# Side-chain swaps in a minibinder against acylphosphatase

Target, an acylphosphatase from the Terrabacteria group: MTHDDTTTRIHVTITGLVQGVGFRYFATTQARRYGITGWAHNRHNGSVEIEAQGQADNLRQFTRQLHKGPRWSNVEHITITEIPALANERTFIVK

Starting binder, 78 residues: SEEDEEEKREILEMYKVAEENLKNSVLDEEELEEVKRVYKILKKEAEKYGVELDDWSEEEFERQEKIIEENKKKKENQ

Modelled complex:
Amino acid sequence: MTHDDTTTRIHVTITGLVQGVGFRYFATTQARRYGITGWAHNRHNGSVEIEAQGQADNLRQFTRQLHKGPRWSNVEHITITEIPALANERTFIVK
Amino acid sequence: SEEDEEEKREILEMYKVAEENLKNSVLDEEELEEVKRVYKILKKEAEKYGVELDDWSEEEFERQEKIIEENKKKKENQ
Repeated sequence: MTHDDTTTRIHVTITGLVQGVGFRYFATTQARRYGITGWAHNRHNGSVEIEAQGQADNLRQFTRQLHKGPRWSNVEHITITEIPALANERTFIVK
Repeated sequence: SEEDEEEKREILEMYKVAEENLKNSVLDEEELEEVKRVYKILKKEAEKYGVELDDWSEEEFERQEKIIEENKKKKENQ
């Protein structure tokens, strides 16, 4: 492995005090910093669901920020699974 | 401190994302209430750190409330 610049996509589920605290907006700020495309969505069970795609090193930085969240949140658990990448995704959106 | 400056930057960035979402999306009632709650949190944090925020919220909240009310009328008429 000469370098770690492949495009990787992940599915993320985050539980805790994570809805109503701007978590999806926080995720968007971090996606912009690290060149991540995808989306963030509030599930009815109180979790935040994210799909995120980018260079593997940048995705690691992005997920590190997700473990923190905004200061007034409380992240209790995160599940991350690698999923197939998408072509031609250009933005990270709140949906 | 450097931690304080990062908190200020985070507040400003999140505020901008919330503004963009409010201006560029159609929200339902639950989503609008979440944005209002997040807005209150960000204003309180901004005061704590001495960050000034642009005053876009009242106009945009009213716009979304009008859209939601009109969508309710469509549903009732069907």

The target site had an aromatic center of Tyr25, Phe26 and Trp72, beside a loop containing Gly20 and Gly22. Around it lay the positively charged Arg24, Arg32, Arg33 and Arg71. The binder faced this surface with its first two helices.

All structures and outcomes here came from computation, and none was measured in an experiment.

## Step 1: Glu45Lys

The predicted effect of Glu45Lys on binding was detrimental. In the binder's second helix, Glu45 had formed a salt bridge with target Arg71 and rested against target Trp72. Lysine still reached the tryptophan but could not pair with the arginine, which probably contributed to the loss. The swap was discarded.

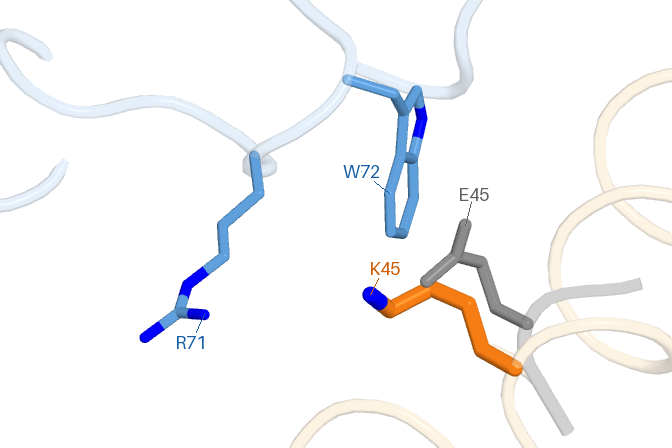
Glu45Lys near target Arg71 and Trp72, with the old side chain in gray, the new one in orange and target residues in blue. These views use one predicted model apiece and draw its polar contacts as dashes; only those that persist from model to model count as bonds in the text.

## Step 2: Met14Gly

The binder with Met14Gly was a far weaker predicted hit than the best design so far. From the first helix, Met14 had reached target Gly22, Tyr25, Phe26, Pro70 and Trp72. With glycine, the binder could not be placed reliably. Removing the side chain probably emptied the hydrophobic center and may also have loosened the helix, so methionine stayed.

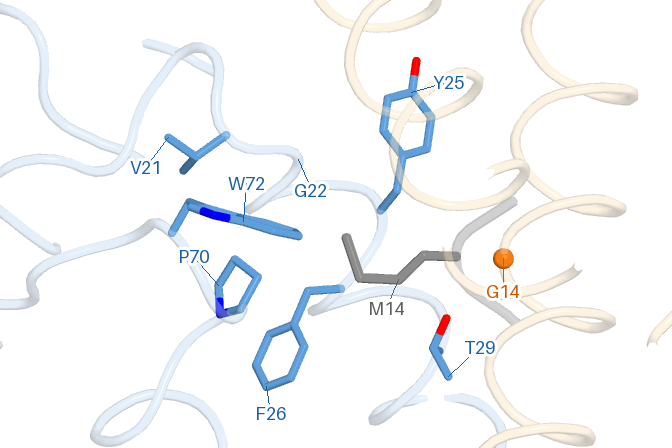
Met14Gly among target Gly22, Tyr25, Phe26, Pro70 and Trp72.

## Step 3: Glu6Asp

The thing to know about Glu6Asp is that it left the modelled interaction about the same. The shorter acid, early in the first helix, lost the salt bridge to target Arg33, and binder Glu13 lost its own bridge to that arginine. These pairs apparently contributed little, as is common for charges exposed to water. The swap was not kept.

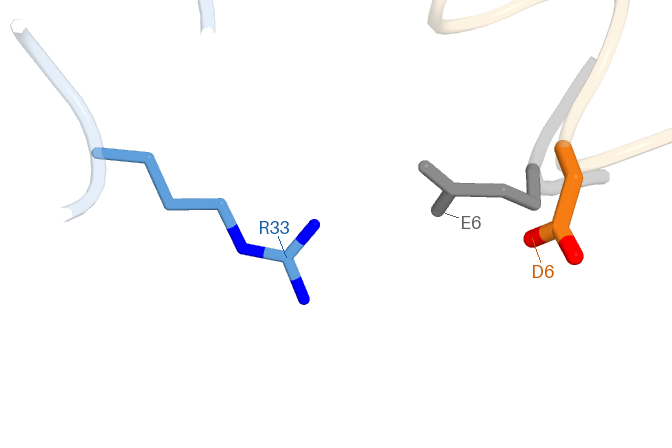
Glu6Asp beside target Arg33.

## Step 4: Glu34Trp

The computed expectation was that Glu34Trp would greatly weaken binding. In the second helix, Glu34 had paired with target Arg24 and hydrogen-bonded to target Asn42 and the backbone of Gly20. The variant gave no trustworthy complex and was dropped. A bulky, uncharged ring was probably a poor substitute for a carboxylate among these hydrogen-bond donors.

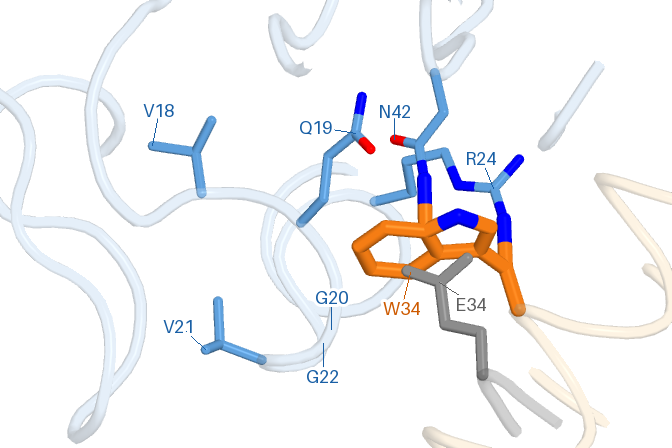
Glu34Trp with target Gly20, Arg24 and Asn42.

## Step 5: Glu7Arg and Val17Ala

For Glu7Arg with Val17Ala, the prediction was much weaker binding than for the best design so far. In the first helix, Arg7 replaced a salt bridge to target Arg71 with contact between like charges. Ala17 still touched target Tyr25 but lacked valine's reach to Thr28. Binder Met14 and Ala18 also lost contact with that tyrosine, and binder Glu45 lost its salt bridge. Repulsion, thinner packing or both could have been responsible, and neither swap was kept.

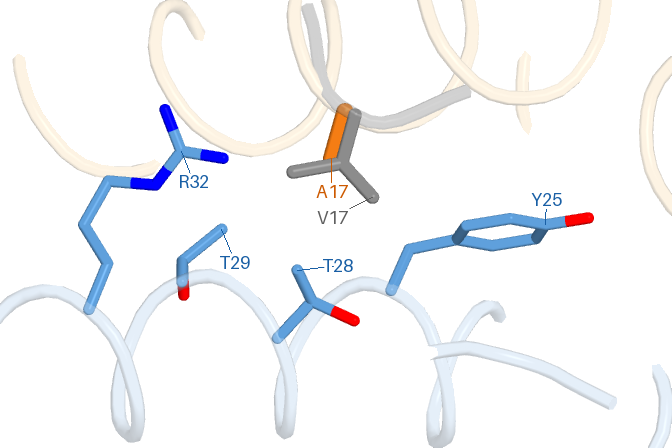
Val17Ala facing target Tyr25, Thr28, Thr29 and Arg32.

## Step 6: Glu45Pro

With Glu45Pro, the complex was predicted to form far less readily. Like lysine, proline kept contact with target Trp72 and gave up the bridge to target Arg71, so those contacts did not explain the larger penalty. Proline lacks the backbone hydrogen-bond donor used in a helix and may have distorted the binder here. Glutamate stayed.

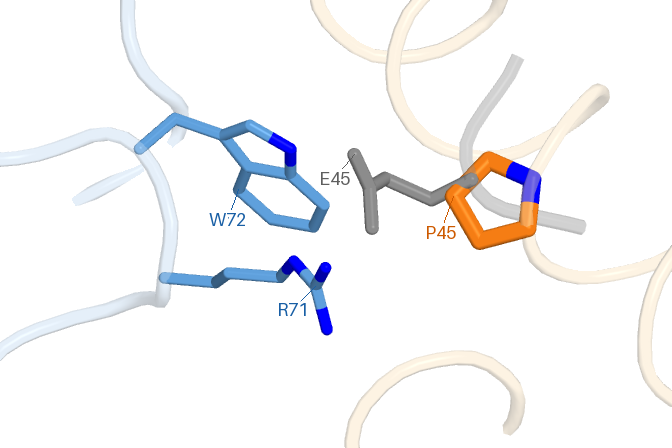
Glu45Pro beside target Arg71 and Trp72.

## Step 7: Lys16Glu

The effect of Lys16Glu on computed binding was neutral. Neither side chain at this first-helix position made lasting contact with the target, which probably explains why even a charge reversal was tolerated. The swap was not carried forward.

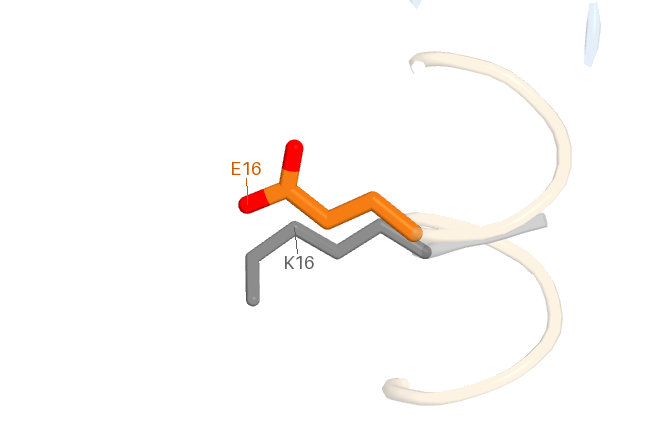
Lys16Glu, with no target residue close enough to be drawn.

## Step 8: Glu7Lys and Glu10Lys

The binder with Glu7Lys and Glu10Lys was a much weaker predicted hit than the best design so far. Glu7 had paired with target Arg71, while Glu10, a helical turn away, had lain against target Phe26. No dependable binding arrangement emerged afterward. Turning two acids into bases probably suited the arginine-rich surface poorly, although their separate effects were unknown. Both swaps were discarded.

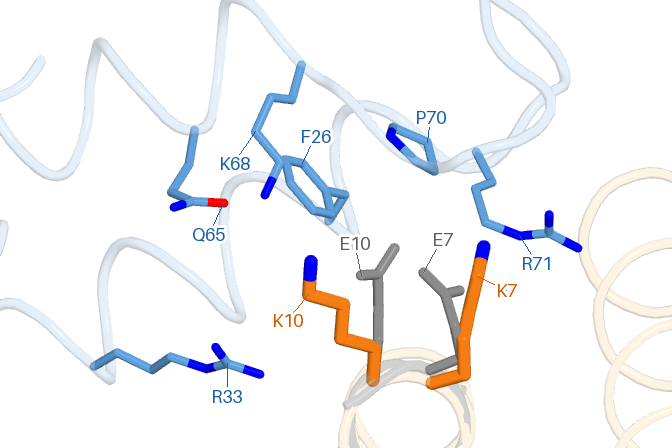
Glu7Lys and Glu10Lys laid onto the earlier design's pose, near target Phe26, Arg33 and Arg71.

## Step 9: Glu34Leu and Tyr49Lys

The main point about Glu34Leu with Tyr49Lys is that the pair sharply weakened the predicted interaction. The binder's placement became uncertain. Leucine could not supply the polar bonds that Glu34 had made to target Gly20, Arg24 and Asn42. Farther along the second helix, lysine added a positive charge where Tyr49 had only grazed target Arg71. Step 4 made the loss of the acid a plausible cause, but either swap could have hurt, and neither was kept.

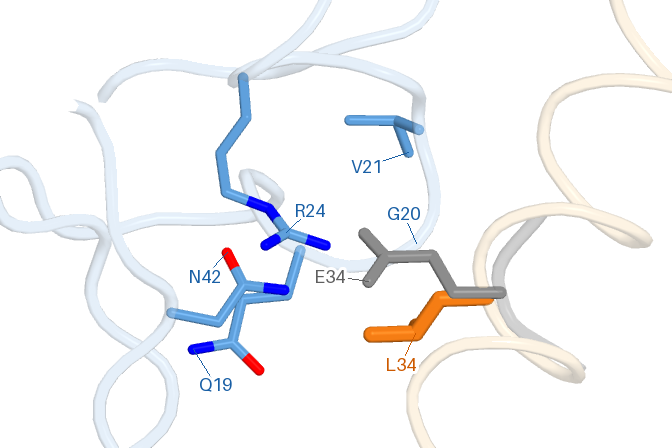
Glu34Leu laid onto the earlier design's pose, near target Gly20, Arg24 and Asn42.

## Step 10: Glu7Gln and Asn21His

Together, Glu7Gln and Asn21His were expected to strengthen binding. In the first helix, His21 preserved asparagine's hydrogen bond and packing with target Tyr25 and also reached target Val94. Gln7 lay against target Arg71 without a salt bridge. Elsewhere, binder Glu45 lost its bridge to that arginine, and binder Val38 gained contact with target Gly20. Added packing may have outweighed the lost charge pairs, though neither swap could be credited alone. This became the best design so far.

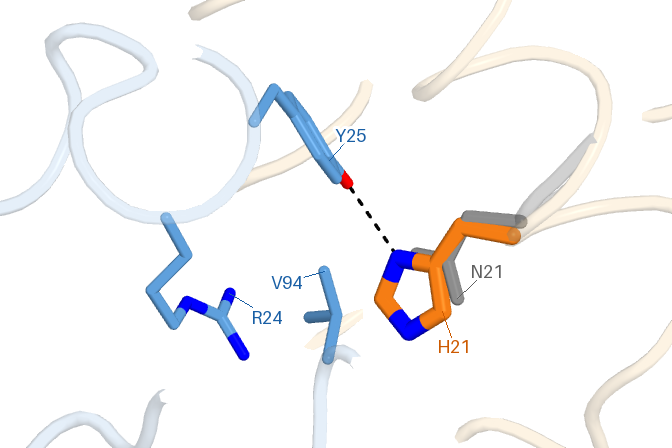
Asn21His with target Arg24, Tyr25 and Val94.

## Step 11: Glu45Lys

For Glu45Lys on this background, predicted binding was essentially unchanged. Both side chains touched target Trp72, and unlike in step 1, Glu45 had no salt bridge to lose. Target Arg71 gained a bridge to binder Glu3 and lost a hydrogen bond to binder Tyr49. The cost of a swap thus seemed to depend on what the old residue was doing in that particular design. Glu45 was retained.

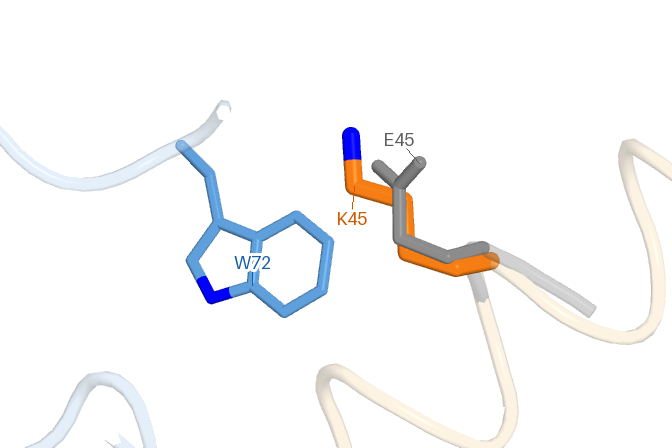
Glu45Lys against target Trp72.

## Step 12: Glu13His and Ala18Tyr

Once the binder carried Glu13His and Ala18Tyr, its complex was predicted to form much less readily. In the first helix, Glu13 had touched target Thr29, and the small Ala18 had sat against target Tyr25. The variant had no convincing docked position and was dropped. Crowding by the new tyrosine was a reasonable explanation, although the histidine may have contributed.

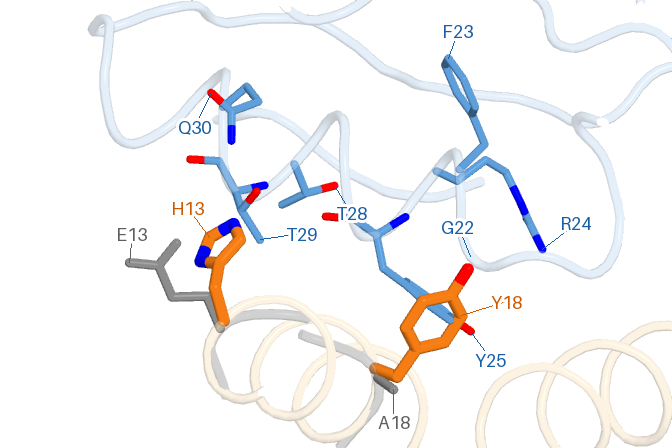
Glu13His and Ala18Tyr laid onto the earlier design's pose, near target Gly22, Tyr25 and Thr29.

## Step 13: Glu10Leu and Glu34Asp

The joint effect of Glu10Leu and Glu34Asp on predicted binding was favorable. Leu10 kept the contact with target Phe26, offering the ring a nonpolar partner in place of an acid. Asp34 no longer packed against target Gly20 but preserved the polar bonds to its backbone and to target Arg24 and Asn42. New salt bridges joined binder Glu3 to target Arg71 and binder Glu31 to target Arg24. Any of these changes could have helped, and both swaps were carried forward.

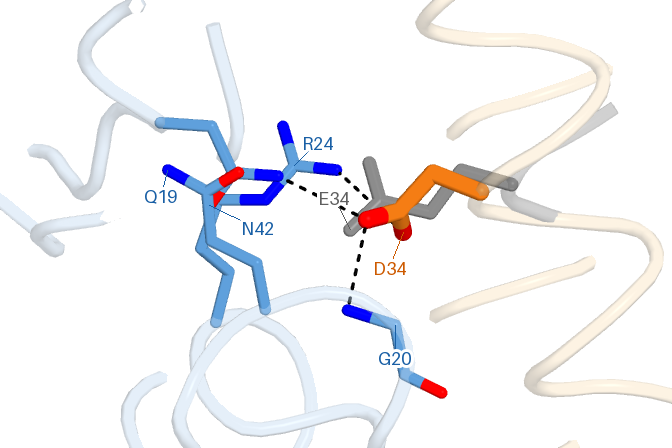
Glu34Asp with target Gln19, Gly20, Arg24 and Asn42.

## Step 14: Glu31Asn and Glu45Lys

The binder with Glu31Asn and Glu45Lys was predicted to be a comparable hit to the best design so far. In the second helix, Asn31 exchanged the salt bridge to target Arg24 for a hydrogen bond, while Lys45 stayed against target Trp72. Binder Val35 gained contact with target Tyr25. A neutral polar partner seemed adequate at position 31, but the pair was not adopted.

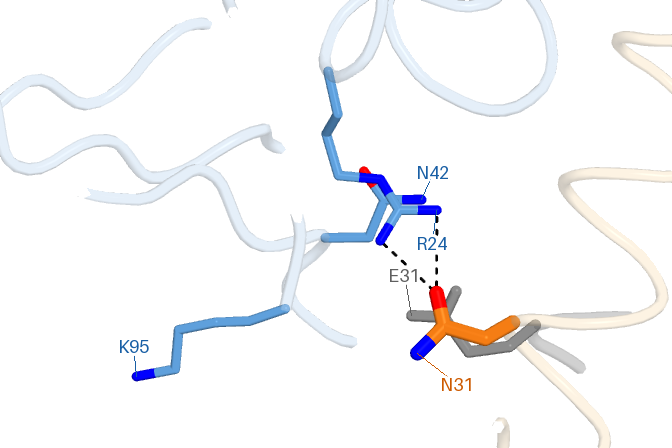
Glu31Asn near target Arg24, Asn42 and Lys95.

## Step 15: Glu60Asp

The thing to know about Glu60Asp is that it strengthened the modelled interaction. Position 60 lay in the binder's third helix, where neither acid made persistent contact with the target. Elsewhere, binder Met14 lost contact with target Tyr25, and binder Val38 with target Gly20. The contacts did not explain the gain. The swap joined the best design so far.

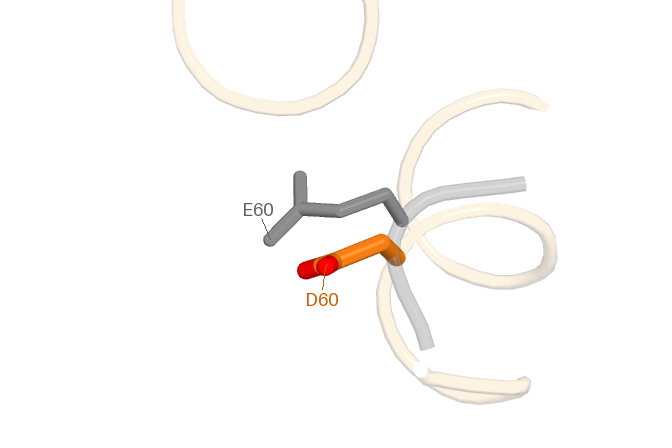
Glu60Asp, with no target residue near enough to appear.

## Step 16: His21Asn and Glu31Asp

The expectation for His21Asn with Glu31Asp was roughly unchanged binding. Asn21 kept histidine's contacts with target Tyr25 and Val94, Asp31 kept the bridge to target Arg24, and binder Val35 gained contact with the tyrosine. Reaching Val94 therefore did not require histidine, a further reason not to credit it alone for step 10. Neither swap was kept.

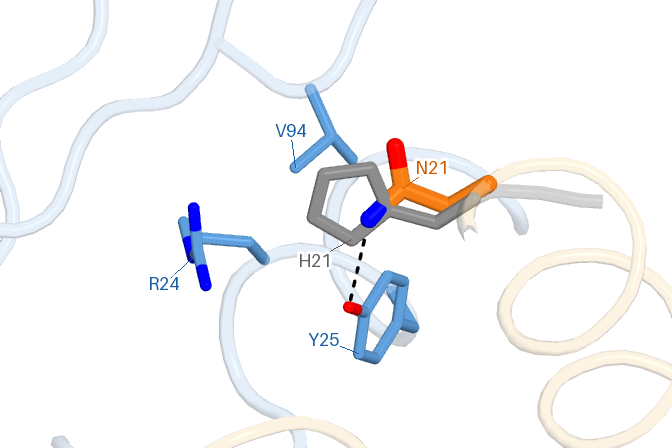
His21Asn with target Arg24, Tyr25 and Val94.

## The resulting design

The best design overall came from step 15: SEEDEEQKRLILEMYKVAEEHLKNSVLDEEELEDVKRVYKILKKEAEKYGVELDDWSEEDFERQEKIIEENKKKKENQ

It carried Glu7Gln, Glu10Leu, Asn21His, Glu34Asp and Glu60Asp. Its interface was modelled with confidence, and its predicted binding was far better than that of the starting binder.

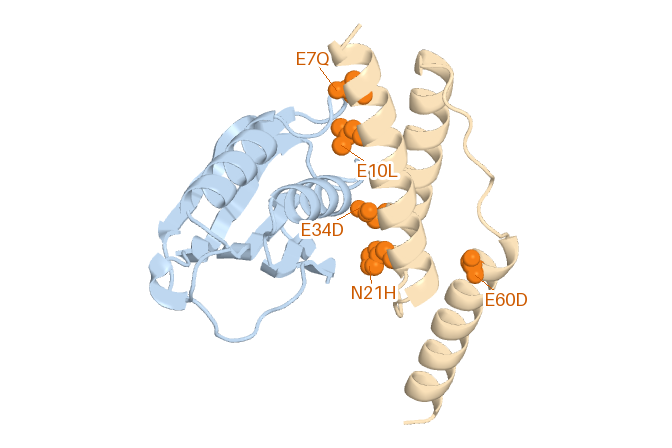
The whole final complex, with the target in pale blue, the binder in pale orange and side chains that differ from the start as orange spheres.

## What this target wants from a binder

The predictions favored nonpolar packing over the target's aromatic center. Binder Met14 was central, with Leu10 against target Phe26, binder Val17, Ala18 and Val38 against target Tyr25, and binder Ile41 and Leu42 against target Trp72. At binder position 21, either histidine or asparagine supplied a hydrogen bond to the tyrosine.

Around that center, they favored an acid at binder position 34, glutamate or aspartate, to engage target Arg24, Asn42 and the Gly20 backbone. Other salt bridges seemed more dispensable: binder positions 7 and 31 accepted neutral amides, and position 45 tolerated lysine once its bridge was gone.

The predictions disfavored glycine at binder position 14, tryptophan at 34 and proline at 45. On the less direct evidence of paired swaps, they also argued against positive charges at 7 and 10, a smaller side chain at 17, a bulky one at 18 and leucine at 34.